Client: The target is phosphoribosyl-ATP pyrophosphatase from Bacillus cereus: MENTFKLLFETIEERKRNPLPESYTNYLFSKGEDKILKKIGEECTEVIIASKNNDKEELVKEMVDVLYHCFVLLAEKNIPLEDIMEEVTERNGKLSRVGDRREIDTL

The starting antibody Fv is: VH: QITLKESGPTLVKPTQTLTLTCTFSGFSLSTEGEVVSWIRQPPGKALEWLASIFWDDSTANNPSLKSRLTVTKDTSKNQVVLTMTNMDPVDTATYYCARTEMNYLVPFGRIVWGQGTLVTVSS VL: DIQMTQSPSSLSTSVGDRVTITCRASQGNELDFAWYQQKPGKAPKLLIYAASNLQSGVASRFSGSGSGTDFTFTISSLQPEDVATYFCQQASSNGRTFGQGTKLEIK

Modelled complex:
């Protein structure tokens, strides 16, 4: 489970470092932040529609599309996925502060 | 269901120009994110990517073949056309059109292939 | 351009045997590396993506590993329906480069 989302994010970042000619992710990067934001909104609308239709299979697909475009936004803005994971952990009160993060910020 | 089918001549003489048509269904190449690619395979040899055409009319070409290749589309007919000039016997291959994975979850390995058409280049 | 060296070029072995095929790529990134199966007269079928991830609907006897420039494809227990040519693919900014293939036969 977690490896699948990490693979997705790593693939998005790799597209940024080493663009592929046939990559939709590279198209999104070439268009920039406003296009990515528009896609997030569009996919969220599809999630709402699928939920209102009680279509579980479609809801799962549209939810994945939302998450993908959100990850593209993170990569576009140079935000590591670890920052999102840390925020989730802090909110559930089990956060163990990772010294590596603070060292990176101070270095 | 996405399907693609290649059509065109099966025999071409050296120096002639090859024109192949890919006719597809299950998607439109005017839809954002859609890409159609041409890939060939000489008998007993490796596959070779030739060119891609995108929903926004941009193209990408194999650098070693760029001067010989033209790819165009007719979105109203769901067709992509490959033109390859100055054919040589070494260009004998099975030619495939393929829809490259539109989406992100499987980075590049999800290709929907046409059935392929063998093109022989001989005098 | 990327050079792909796949070995062996052919392999003949028995049902139930373990099969190992290797590829070396002159430039390597496991995220953009894949393995395909091609039966005579058919289009290629994706088996493994991102070097080690099994494509949906593909039997679990197929696996892949590797990083950098060296990649390995394995069939844990050869079945009669696995008779085919297998080849690797590496994607880069110059497009897709494919290995020459390994023809797998049953004795």
């Amino acid at each position: 489970m977690e490896n699948t989302f990490k693979l997705l994010f790593e693939t998005i970042e790799e597209r940024k470092r080493n663009p592929l000619p046939e990559s939709y992710t590279n198209y999104l990067f070439s268009k920039g932040e406003d296009k990515i934001l528009k896609k997030i909104g569009e996919e969220c609308t599809e999630v709402i529609i699928a939920s209102k239709n009680n279509d579980k299979e479609e809801l799962v697909k549209e939810m994945v599309d939302v998450l993908y475009h959100c990850f593209v936004l993170l990569a576009e803005k140079n935000i590591p996925l670890e920052d999102i994971m840390e925020e989730v952990t802090e909110r559930n009160g089990k956060l163990s502060r990772v010294g590596d993060r603070r060292e990176i910020d101070t270095l | 269901q996405i399907t693609l089918k290649e059509s065109g001549p099966t025999l071409v003489k050296p120096t002639q120009t090859l024109t192949l048509t890919c006719t597809f269904s299950g998607f439109s190449l005017s839809t954002e994110g859609e890409v159609v690619s041409w890939i060939r395979q000489p008998p007993g040899k490796a596959l070779e990517w030739l060119a891609s055409i995108f929903w926004d009319d941009s193209t990408a070409n194999n650098p070693s073949l760029k001067s010989r290749l033209t790819v165009t589309k007719d979105t109203s007919k769901n067709q992509v056309v490959l033109t390859m000039t100055n054919m040589d016997p070494v260009d004998t291959a099975t030619y495939y059109c393929a829809r490259t994975e539109m989406n992100y979850l499987v980075p590049f390995g999800r290709i929907v292939w046409g059935q392929g058409t063998l093109v022989t280049v001989s005098s | 351009d990327i050079q792909m060296t796949q070995s062996p070029s052919s392999l003949s072995t028995s049902v139930g045997d373990r099969v190992t095929i290797t590829c070396r790529a002159s430039q390597g990134n496991e995220l953009d590396f894949a393995w395909y199966q091609q039966k005579p007269g058919k289009a290629p079928k994706l088996l493994i993506y991102a070097a080690s991830n099994l494509q949906s609907g593909v039997a679990s006897r197929f696996s892949g590993s590797g990083s950098g420039t060296d990649f390995t494809f394995t069939i844990s227990s050869l079945q009669p329906e696995d008779v085919a040519t297998y080849f690797c693919q590496q994607a880069s900014s110059n497009g897709r480069t494919f290995g020459q293939g390994t023809k797998l036969e049953i004795k």

Consultant: All structures here are computed models, and the binding outcomes drawn from them are predictions, not measurements.

Client: Numbering each chain sequentially, what would you expect from VH T100K with VH Y104M?

Consultant: Expect weaker binding. In the parent, VH Tyr104 hydrogen-bonds to target Asp65 and rests against target Tyr68, while VH Thr100 grazes target Glu22. Methionine lacks the ring and hydroxyl, which may matter, but this variant has no reliable pose to show it. The parent stays.

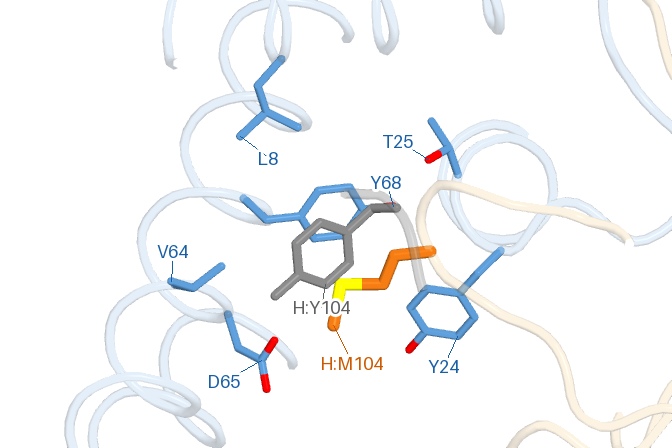
VH Y104M near target Asp65 and Tyr68, with the old side chain gray, the new one orange and target residues blue. These views use one predicted model apiece and draw its polar contacts as dashes; the description keeps to bonds found in a majority of the models.

Client: In which direction do VL D32E and S92Y push binding?

Consultant: Probably downward, by prediction, so neither is kept. VL Asp32 forms a salt bridge with target Arg15 near the like-charged target Glu14, and VL Ser92 skims the target's Pro19–Pro21 loop. Larger side chains might fit poorly there, though their placement is uncertain.

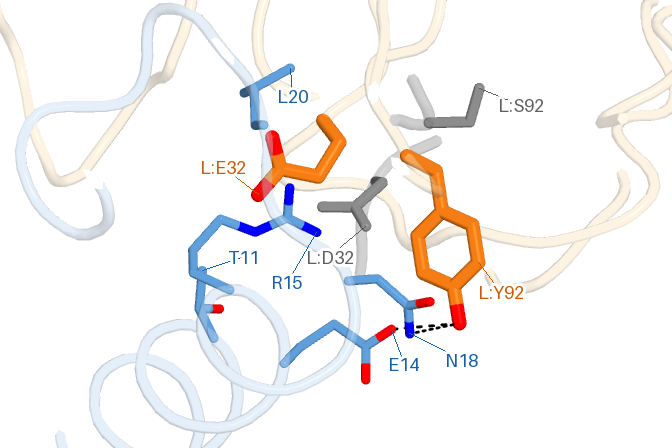
VL D32E and S92Y near target Glu14, Arg15 and Leu20.

Client: Do VH N103Y and Y104R disrupt association?

Consultant: No, predicted association is about the same, and the parent stays. VH Asn103 has no steady contact to lose. Arginine might replace the tyrosine's hydrogen bond to target Asp65 with a charge pair, but the modelled pose is too uncertain to tell.

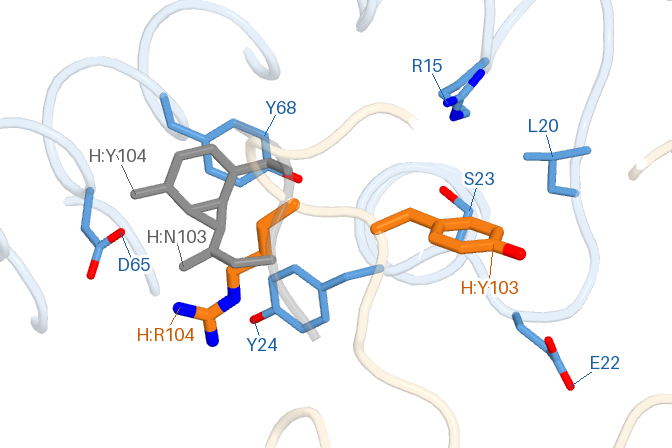
VH N103Y and Y104R near target Tyr24, Asp65 and Tyr68.

Client: What would you expect from VH Y104P with VL N53S and R96Q?

Consultant: Expect roughly unchanged binding, so none carries forward. VH Pro104 gives up the bond to target Asp65 but lies against target Leu8 and Tyr68, and its backbone bonds to target Thr11. VL Gln96 holds target Glu22 by a hydrogen bond instead of a salt bridge, and VL position 53 still grazes target Leu7. Gains and losses may cancel.

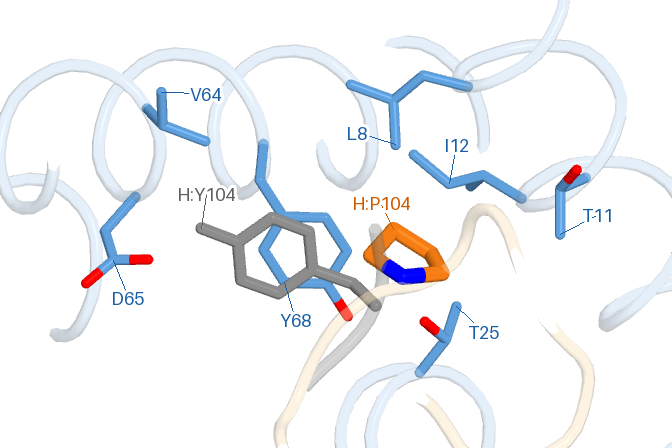
VH Y104P near target Leu8, Thr11, Asp65 and Tyr68.

Client: Which way do VL N53S and S92G move binding?

Consultant: Upward, in the prediction, and this becomes the parent. VL position 53 loses its faint touch on target Leu7, while VL Gly92 skims the Pro19–Pro21 target loop as serine does. Elsewhere, VH Glu32 moves its hydrogen bond from target Tyr27 to Tyr24, and VH Asp56 settles against target Tyr27. Glycine's flexibility might allow that adjustment, but neither replacement is isolated.

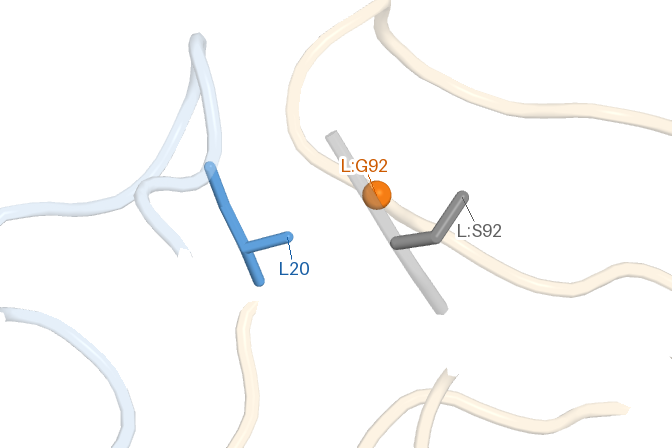
VL S92G beside target Leu20.

Client: Do VH E32Y, S37K and M102Y disrupt association?

Consultant: No, computed association is roughly unaffected, and the parent stays. VH Tyr32 loses glutamate's bonds to target Tyr24 and Lys39. However, VH Lys37 turns a hydrogen bond with target Glu22 into a salt bridge, and VH Tyr102 bonds to target Ser23, which methionine only rests against. The pose shifts, apparently trading one set of contacts for another.

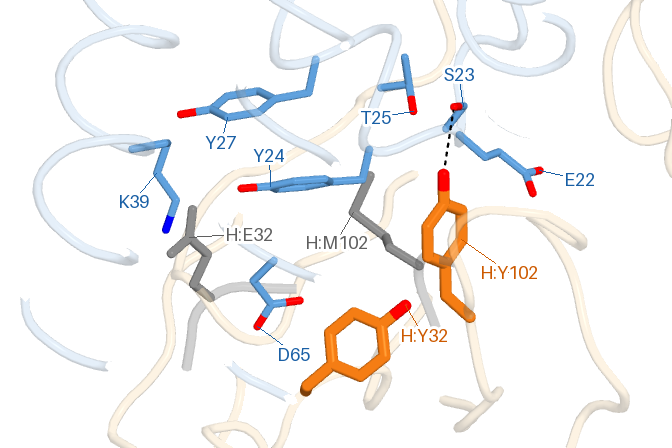
VH M102Y and E32Y near target Ser23, Tyr24, Lys39 and Asp65.

Client: What should I expect from VH T59K, G109S and I111V?

Consultant: Expect much stronger binding, and all three enter the parent. None of these CDR-H2 and CDR-H3 positions steadily touches the target, before or after. VH Ser58 gains a hydrogen bond to target Lys31, and VL Asn29 loses one to target Glu14. These contacts don't explain so large a gain, though altered loop shape might.

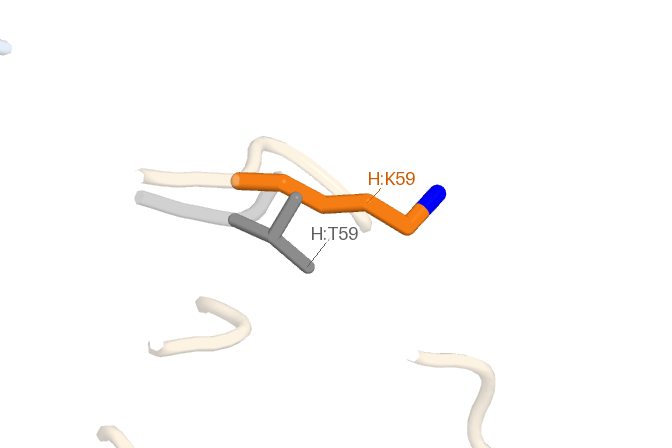
VH T59K, with no target residue close enough to draw.

Client: In which direction do VH E32F and Y104L push binding?

Consultant: Sharply downward, by prediction, so both are dropped. VH Glu32 bonds to target Tyr24 and Lys39, and VH Tyr104 to target Asp65. Nonpolar side chains cannot make those bonds, a plausible cause, although no dependable pose emerges.

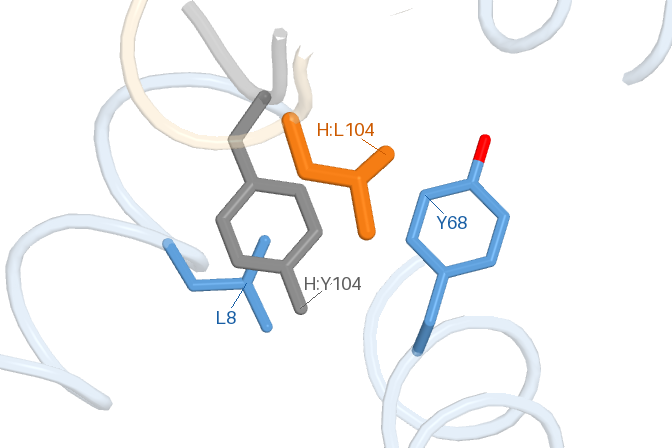
VH Y104L near target Leu8 and Tyr68, with the old binder laid onto the new pose.

Client: Do VL D32F, A91F and G92F disrupt association?

Consultant: Yes, predicted association is badly disrupted, and the parent stays. VL Phe32 still touches target Leu20 but forfeits the salt bridge to target Arg15. VL Phe91 meets the charged target Glu22 instead of Leu20, and VL Phe92 only brushes the loop. This partly charged patch seems ill suited to so much aromatic bulk.

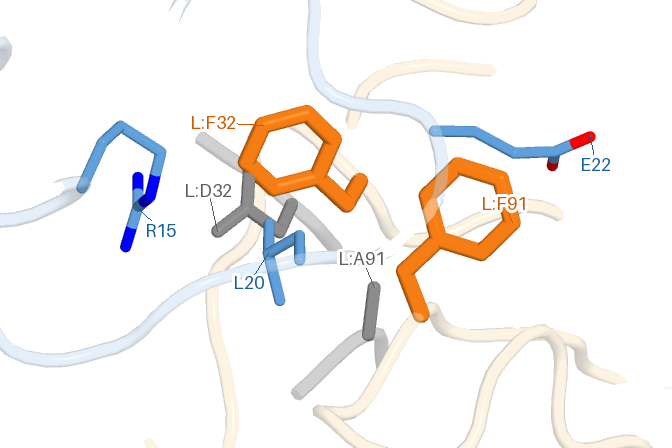
VL D32F and A91F near target Arg15, Leu20 and Glu22.

Client: What would you expect from VH E101K with VL N94G?

Consultant: Expect stronger binding, making this the parent. VH position 101 reverses its charge without steadily contacting the target in either form. VL position 94 loses a slight touch on target Pro21, and VL Asp32 comes away from target Leu20. The contacts leave this gain unexplained.

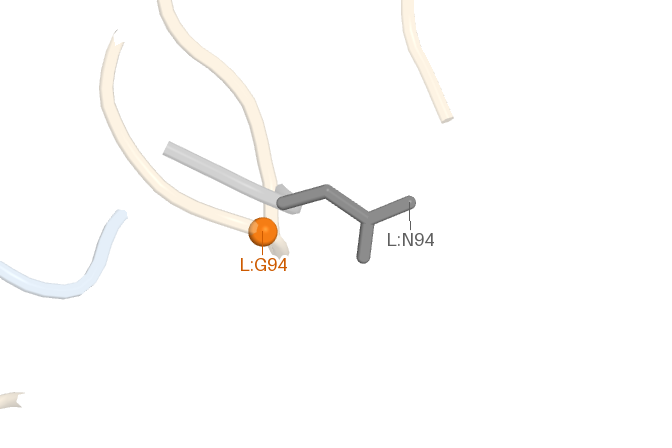
VL N94G, with no target residue near enough to show.

Client: Which way do VH G33L, A60Y and Y104P move binding?

Consultant: Downward, in the prediction, so none is kept. VH Leu33 gains contact with target Tyr24, and VH position 60 stays against target Pro21. VH Pro104 keeps the backbone bond to target Thr25 but loses target Asp65 and His69. Hydrogen bonds from VH Glu32 and Ser58 also disappear. Since an earlier step tolerates this proline, its cost may depend on the surrounding residues.

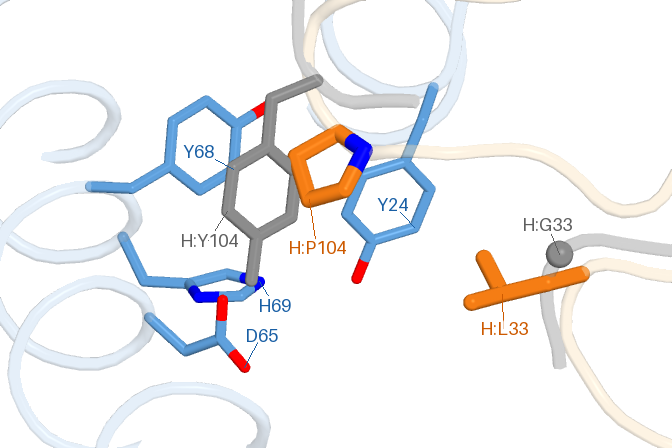
VH Y104P and G33L near target Tyr24, Asp65, Tyr68 and His69.

Client: Do VH N103T and VL G92S disrupt association?

Consultant: Yes, modelled association weakens, and the parent stays. Before and after, VH position 103 only grazes target Tyr24, and VL position 92 the loop around target Leu20. Elsewhere, VH Pro107 leaves target Leu20 and VH Ser58 loses its bond to target Lys31. This fits a preference for glycine at VL position 92, though the threonine could also be responsible.

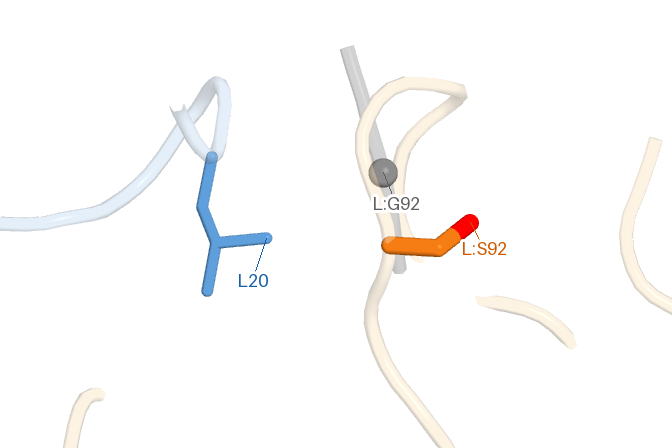
VL G92S beside target Leu20.

Client: What should I expect from VH S58I, M102R and Y104R?

Consultant: Expect much weaker binding, so all are dropped. VH Ile58 touches target Lys31 without serine's hydrogen bond. VH Arg102 bonds to the backbone of target Glu22 but loses methionine's contact with target Tyr24. VH Arg104 loses target His69 while forming salt bridges with target Glu43 and Asp65. Those bridges may not repay the cost of pulling charged groups out of water.

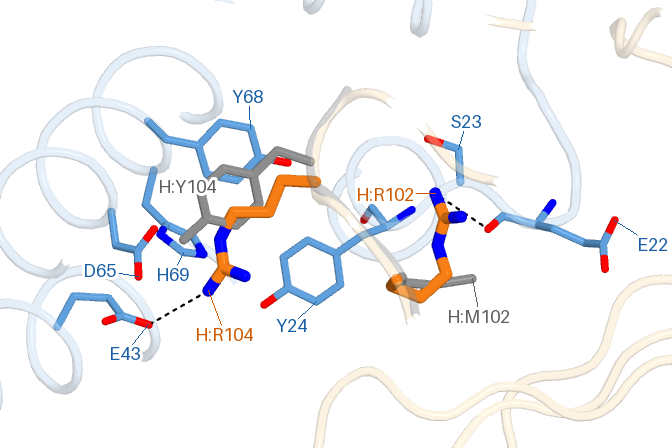
VH Y104R and M102R near target Glu22, Tyr24, Glu43 and Asp65.

Client: In which direction do VH V36L and VL G95S push binding?

Consultant: Steeply downward, by prediction, and the parent stays. VH position 36 makes no steady target contact either way, and VL position 95 still just brushes target Pro21. Elsewhere, target Tyr27 loses its contact with VH Phe54 and its hydrogen bond with VH Asp56. The larger side chains may distort the binding loops indirectly.

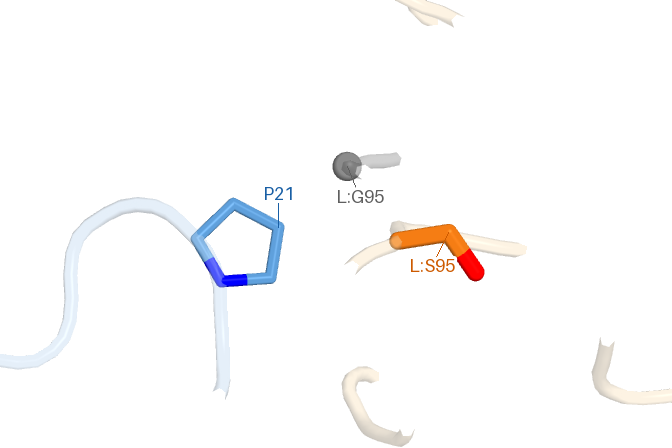
VL G95S beside target Pro21.

Client: Which design is best overall?

Consultant: The one carrying VH T59K, E101K, G109S and I111V with VL N53S, S92G and N94G. It is predicted to bind far better than the start, with moderate confidence in its interface: VH: QITLKESGPTLVKPTQTLTLTCTFSGFSLSTEGEVVSWIRQPPGKALEWLASIFWDDSKANNPSLKSRLTVTKDTSKNQVVLTMTNMDPVDTATYYCARTKMNYLVPFSRVVWGQGTLVTVSS VL: DIQMTQSPSSLSTSVGDRVTITCRASQGNELDFAWYQQKPGKAPKLLIYAASSLQSGVASRFSGSGSGTDFTFTISSLQPEDVATYFCQQAGSGGRTFGQGTKLEIK

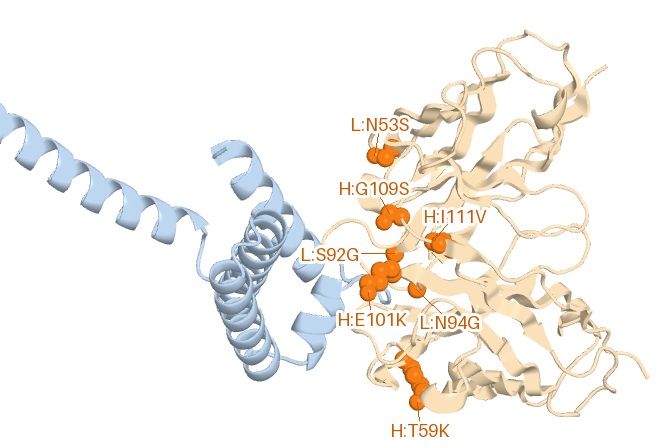
The final complex, with the target pale blue, the binder pale orange and side chains that differ from the start as orange spheres.

Client: What does this target want from a binder?

Consultant: The predictions favor polar partners for its charges: VH Ser37, VH Ser52 and VL Arg96 for target Glu22, VL Asp32 for target Arg15, VH Glu32 for target Lys39, and VH Asp56 and Ser58 for target Lys31. They favor aromatic or nonpolar cover from VH Phe54, Trp55 and Met102 over target Tyr24 and Tyr27, and from VH Pro107, VH Phe108 and VL Ala91 over target Leu20. VH Tyr104 offers both, with a ring for target Tyr68 and a hydroxyl for target Asp65. Some steps tolerate replacing it, but none of them improves on the parent.

The predicted gains come from grouped replacements with little or no direct contact, including glycines at VL positions 92 and 94. The combinations to avoid strip several polar bonds, crowd phenylalanines around target Leu20, put arginines at VH positions 102 and 104 alongside VH Ile58, or enlarge VH Val36 and VL Gly95 together.